User: The target is a cyclophilin-like domain-containing protein from Cloacibacillus.

Target sequence: MRLIFAGREAIVELYDNAAAASLVKMLPLTLDFEDYGGKERIAYPPEKLSAEGMPDSYAPKAGEMTVYAPWGNIAIFYKDHHSSGGLVPVGRFVSGAEAITVMGEGVRVEEIR

Starting minibinder: DEIVEAIEEAIEELDERSRDLFHEYWQYKRSGDPSFTAEVKREYKEAMAEIQEQIDELEELLQ

A model of the two together, with the target as the first chain:
Amino acid sequence: MRLIFAGREAIVELYDNAAAASLVKMLPLTLDFEDYGGKERIAYPPEKLSAEGMPDSYAPKAGEMTVYAPWGNIAIFYKDHHSSGGLVPVGRFVSGAEAITVMGEGVRVEEIR
Amino acid sequence: DEIVEAIEEAIEELDERSRDLFHEYWQYKRSGDPSFTAEVKREYKEAMAEIQEQIDELEELLQ
């Protein structure tokens, strides 16, 4: 999966789970990210992402993309985070993670085929 | 062990509260409601900072 923003490109390797599959079905997207808590960037897709069959809680690491199941928003972490109920891992950044802190409005999200 | 589990549960409850508050704030901001003022934004930021401070205090107990 490719993210394009601020003249940059980041590559996310998706995990093999229902949440990641739910996201891929909506691509391509243009999303607006906002900072949350100084550790992550949050965007709301047009439809809630699925989180069925996933653990009750998860402690993300810097460079991970997740879904927060109660609201179906995307959460991308640039710092390690304590365990949070409802966070479901979707993928990890394999390149471009250093630019997560400049993700803002108009981030394009595309499937790589 | 029981104490660590209780602290971790408290952190998860505070985290849930924080994320619920952010979601409500996001919806309010996007609604176009004229009652969404600079004071509402300030009160939200203060509430978020308080929750984060409580989480930080609990995380210190785990170290």

Every structure here, like every gain, loss or tie, is computed rather than measured.

Is the binder's S18N variant predicted to bind worse than the starting design?

Expert: No, it is predicted to bind far better. On helix 1, serine's hydrogen bond to target Y36 gives way to asparagine packing against that ring. Binder D15 gains hydrogen bonds to Y36 and binder E12 to the target's G85 backbone, while binder M48 loses its packing on Y36. The helix may simply sit better. This becomes the running best.

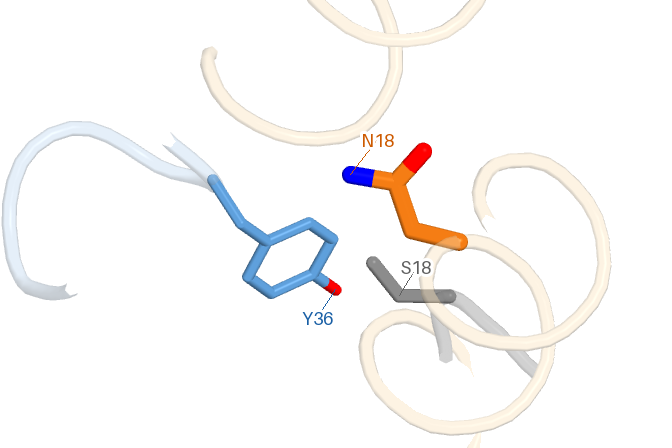
S18N beside target Y36, with the old side chain gray, the new one orange and target residues blue. Dashes in these pictures mark polar contacts in a single prediction; the text follows the consensus of the predictions, so the two can differ.

User: If E12Q/D15L/Q27M/Q52T were built, would it beat the running best?

Expert: Most likely, yes: predicted binding improves, and these mutations carry forward. Binder Q12 hydrogen-bonds to the target backbone at S83 as well as G85. Binder L15 trades target Y36 and H82 for H81 and S84, M27 settles against target Y44, and T52 on helix 2 eases away from target G37. No single mutation can take the credit.

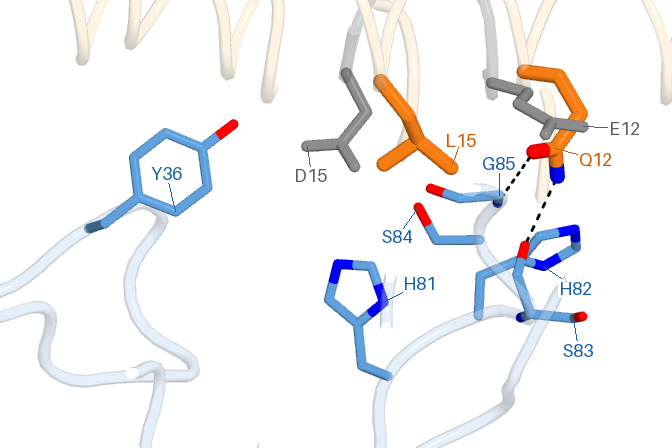
D15L and E12Q near target Y36 and the H81–G85 loop.

User: Would Q12E/L15Y/R19S/W26M help or hurt the interaction?

Expert: Hurt, and badly, by the predictions. The replaced residues held the target's H81–G85 loop and Y44, with binder R19 also forming a salt bridge to target E40. The candidate cannot be placed reliably, so its contacts are unknown.

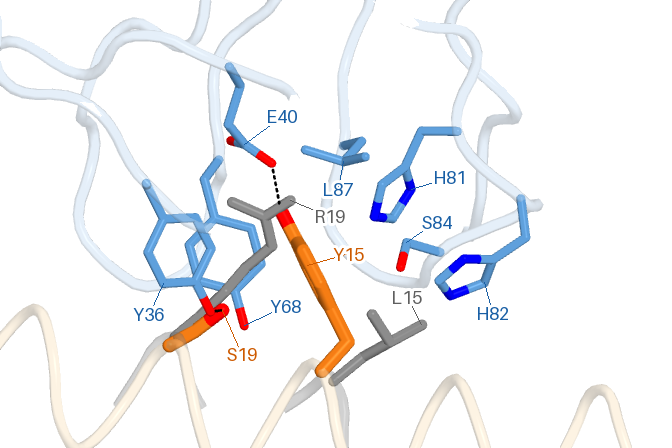
R19S and L15Y near target Y36, E40, Y68 and H81.

User: Should we expect D20N to bind worse than the running best?

Expert: No, expect about the same. Asparagine keeps aspartate's hydrogen bond to target W71 and adds packing, suggesting the charge is dispensable. The running best stands.

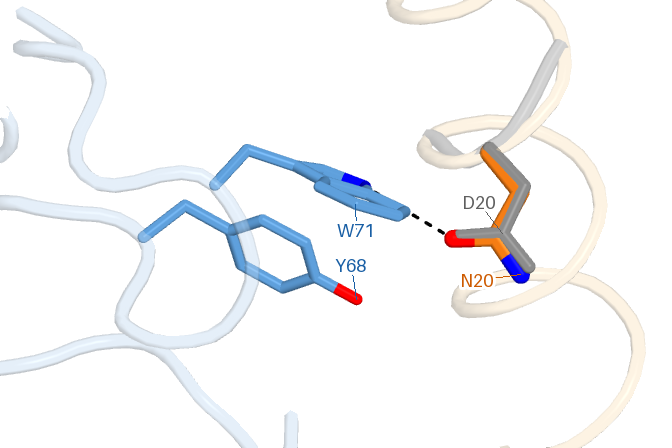
D20N beside target Y68 and W71.

User: Would F22V/D56L/E59A/L62I outdo the running best?

Expert: Probably not; it is predicted to fall far short. Binder F22 lay against target E34, Y36 and I42, and binder E59 engaged target K39 and H82; the other two only grazed the target. Shortening F22 or E59 could be responsible, but no dependable pose emerges.

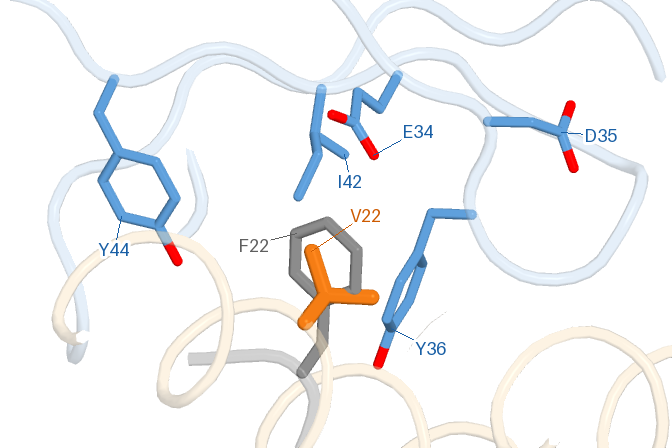
F22V near target E34, Y36 and I42.

User: Does R19S/H23S/W26K/M27R help or hurt?

Expert: It hurts predicted binding severely. Besides R19, the binder gives up side chains that covered target Y44, including H23, which hydrogen-bonded to it and touched target W71. Where the replacements sit is uncertain.

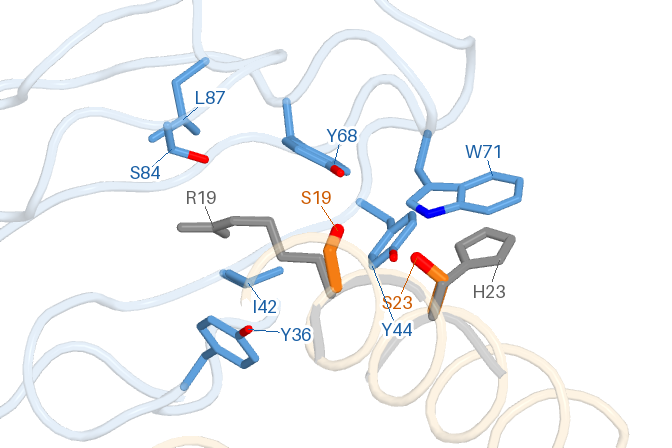
R19S and H23S, laid onto the earlier design's pose, near target Y36, Y44 and W71.

User: Is E8D/W26Y/K45Q/E59N expected to bind worse than the running best?

Expert: Yes, the prediction is much worse. Binder Y26 still rests on target Y44, but the shorter D8 loses its hydrogen bond to target H82. Binder positions 45 and 59 lose salt bridges to target E34 and K39, respectively, and binder R19 loses its bond to target H81. These losses may add up.

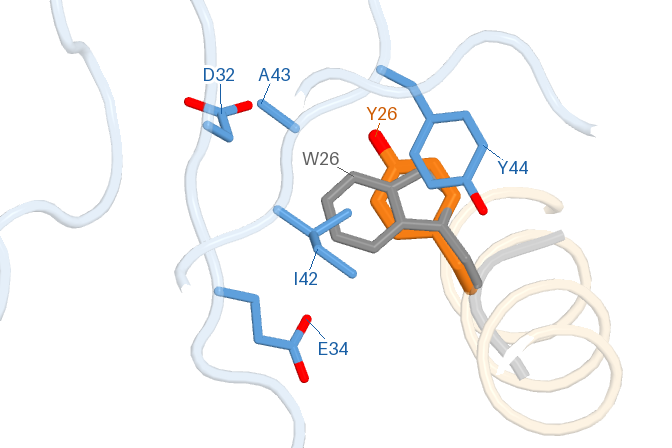
W26Y near target E34 and Y44.

User: Assuming M48L were built, would it beat the running best?

Expert: Probably not; they are predicted to be even. Either side chain only brushes target Y36 from helix 2. Binder T52 gains packing on target G37, but the candidate is not kept.

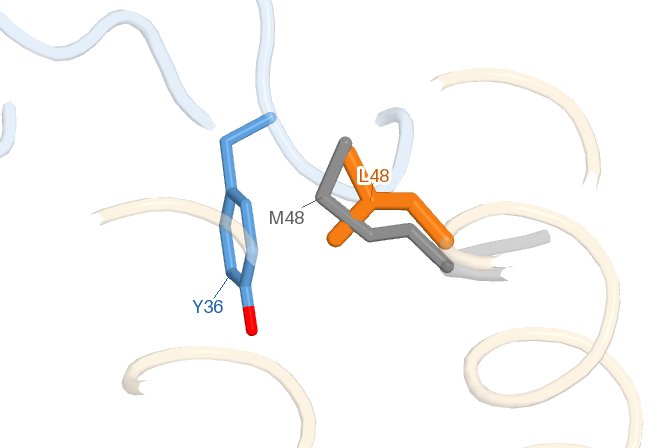
M48L beside target Y36.

User: Would R19V help or hurt?

Expert: Hurt, with a large predicted loss. Arginine lay along target Y36 and Y68, paired with E40 and hydrogen-bonded to H81. Valine has neither the reach nor the charge, which may be why no convincing pose appears.

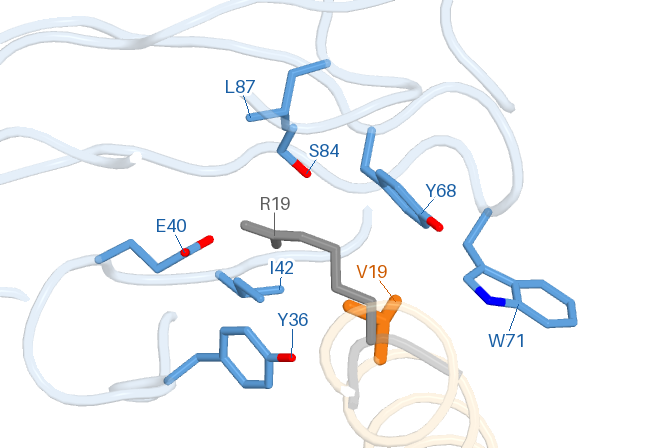
R19V among target Y36, E40 and Y68.

User: Is W26M/K29E/K45Q/A47E predicted to trail the running best?

Expert: Yes, its computed binding is weaker. Binder M26 packs against target E34 and Y44, but both lysine salt bridges to E34 vanish, and binder E29 puts a like charge beside it, a plausible penalty. Binder R30 gains a hydrogen bond to the target's D32 backbone, while position 47 has no lasting contact.

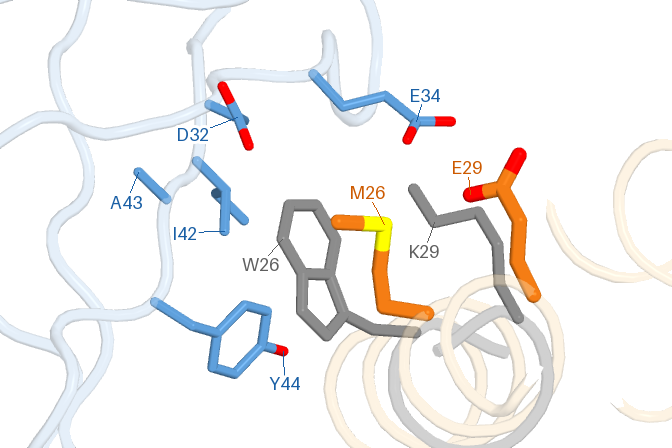
W26M and K29E near target D32, E34 and Y44.

User: Would a Y28F candidate beat the running best?

Expert: Probably not; the prediction is a tie. Neither ring touches the target consistently, so the hydroxyl seems unimportant here. The binder keeps Y28.

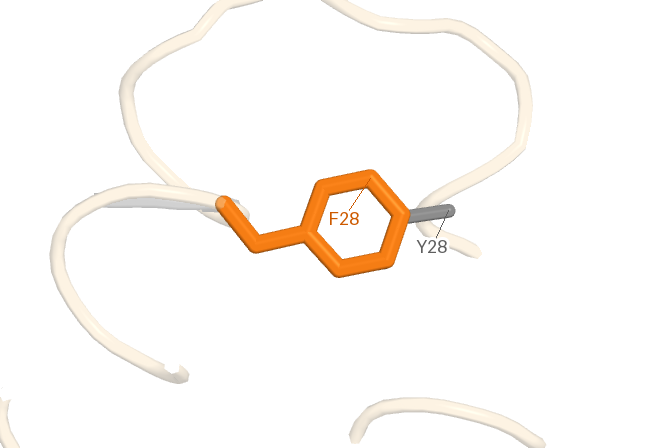
Y28F, with no target residue close enough to draw.

User: Does R19A help or hurt the interaction?

Expert: It hurts modelled binding greatly. Alanine keeps the backbone hydrogen bond to target Y36 and contact with Y68, but loses the Y36 packing and the links to target E40 and H81. The backbone bond apparently cannot compensate.

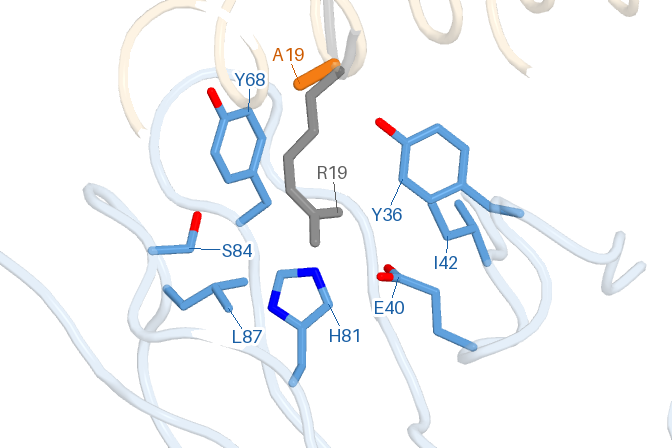
R19A near target Y36, E40, Y68 and H81.

User: Should we expect N18L to bind worse than the running best?

Expert: Yes, expect far worse. Leucine still packs against target Y36 but cannot make asparagine's hydrogen bond, and binder R19 loses its bond to target H81. Packing alone seems insufficient, perhaps because asparagine also helps position its neighbor.

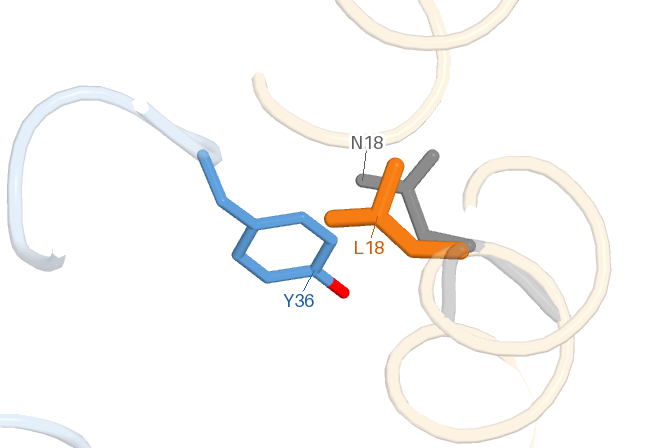
N18L beside target Y36.

User: If built, would Q12H come out ahead of the running best?

Expert: Probably not; it is predicted to fall short. Glutamine hydrogen-bonded to the backbone of target S83 and G85, whereas histidine finds no stable contact. Binder L15 also shifts from target S84 to H82. A flexible polar side chain may suit this loop better than a ring.

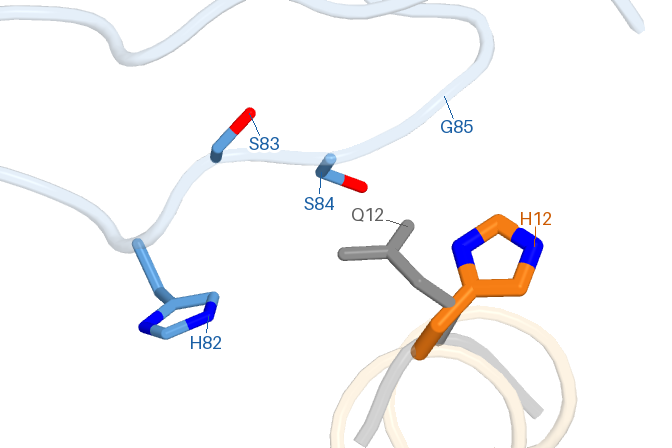
Q12H beside target H82, S83, S84 and G85.

User: Would R19S alone help or hurt?

Expert: Hurt; predicted binding drops sharply. Like alanine, serine retains the backbone bond to target Y36 and packing on Y68 but misses E40 and H81. Binder D20 also loses its bond to target W71. New contacts from binder T52 and D56 to target G37 and K39 do not offset this.

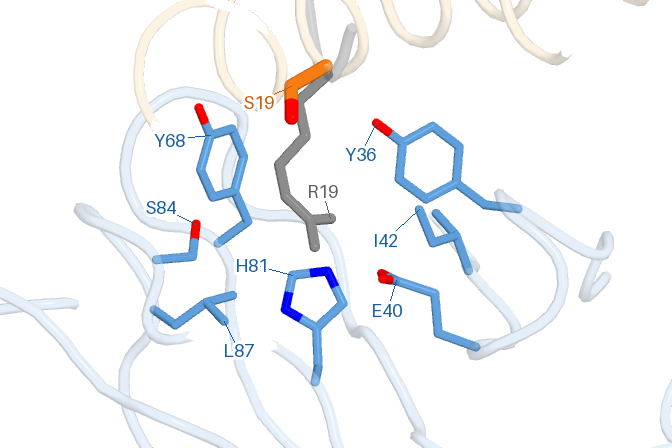
R19S near target Y36, E40, Y68 and H81.

User: Is E16L/D20N/R30Q/M48L expected to bind worse than the running best?

Expert: No, it is expected to bind better, and becomes the running best. The mutated positions hardly explain why: 16 and 48 still skim target Y68 and Y36, 20 still bonds to target W71, and 30 has no regular partner. Elsewhere, binder T52 gains packing on target G37 and binder D56 a salt bridge to target K39. Binder Q12 and N18 lose hydrogen bonds to target G85 and Y36, and binder L15 leaves target S84.

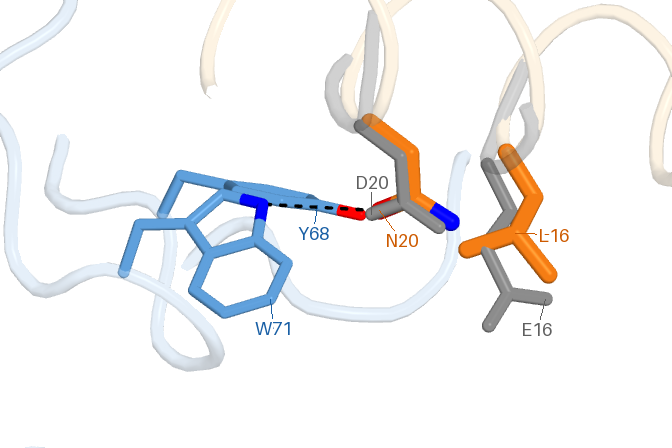
D20N and E16L near target Y68 and W71.

User: Would I11L/N18R/H23K/E59D beat that running best?

Expert: Probably not; it is predicted to be far weaker. Binder L11 still touches target H82 and R18 hydrogen-bonds to target Y36, but K23 lacks histidine's bond to target Y44, and D59 loses the salt bridge to target K39 and packing on H82. Despite some gains elsewhere, binder R19 also loses target H81 and L87, and binder M27 leaves Y44. The cause cannot be narrowed to one mutation.

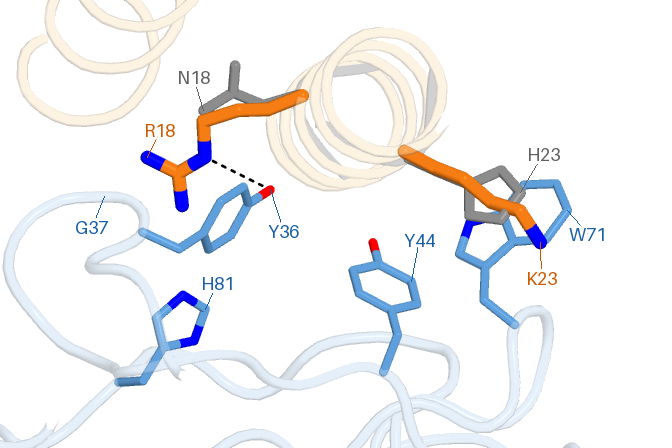
H23K and N18R near target Y36, Y44 and W71.

User: Does E8R/Q12E/R19S/T52W help or hurt?

Expert: It hurts heavily in the predictions. Binder E8, Q12 and T52 contacted target H82, S83 and G37, and no trustworthy pose shows what replaces those contacts. R19S was very damaging alone, so it could suffice here.

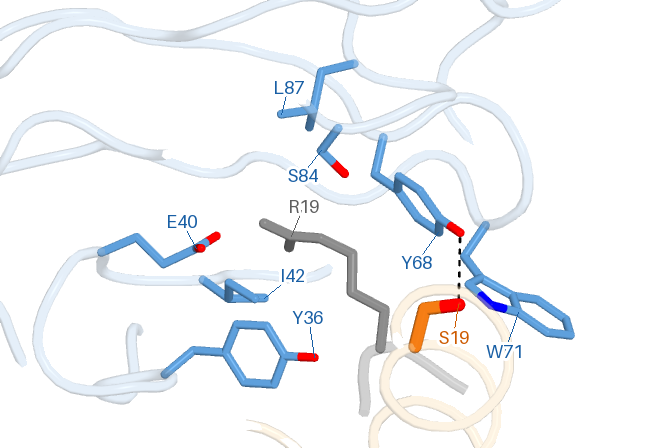
R19S near target Y36, E40, Y68 and L87.

User: Which design comes out best, and what does this target want?

Expert: The best carries E12Q/D15L/E16L/S18N/D20N/Q27M/R30Q/M48L/Q52T. It is predicted to bind far better than the start, with a confidently modelled interface.

Final sequence: DEIVEAIEEAIQELLLRNRNLFHEYWMYKQSGDPSFTAEVKREYKEALAEITEQIDELEELLQ

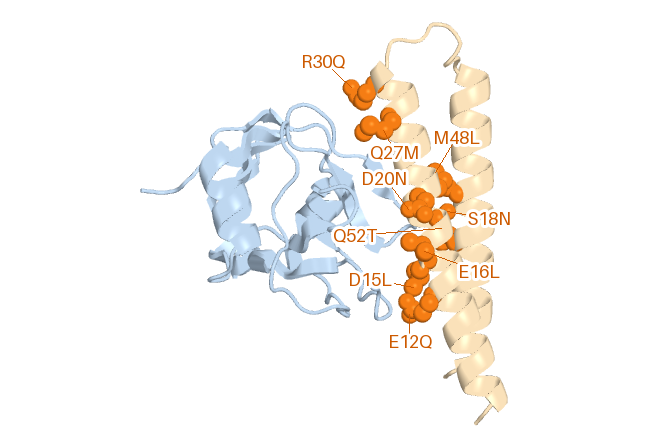
The final complex, target pale blue and binder pale orange, with mutated side chains as orange spheres.

The predictions most clearly favor arginine at binder position 19, long enough to lie along target Y36 and Y68 and reach E40 and H81. They prefer asparagine to serine or leucine at 18, beside target Y36, and glutamine to histidine at 12, facing the target's loop backbone. Position 20 accepts aspartate or asparagine opposite target W71.

Less certainly, since these mutations came in groups, they favor bulky binder residues F22, H23, W26 and M27 over target Y36, I42 and Y44, lysines at 29 and 45 for target E34, and glutamates at 8 and 59 for target H82, the latter also reaching K39. They argue against shortening R19, stripping the packing around target Y44, or placing negative charge beside target E34.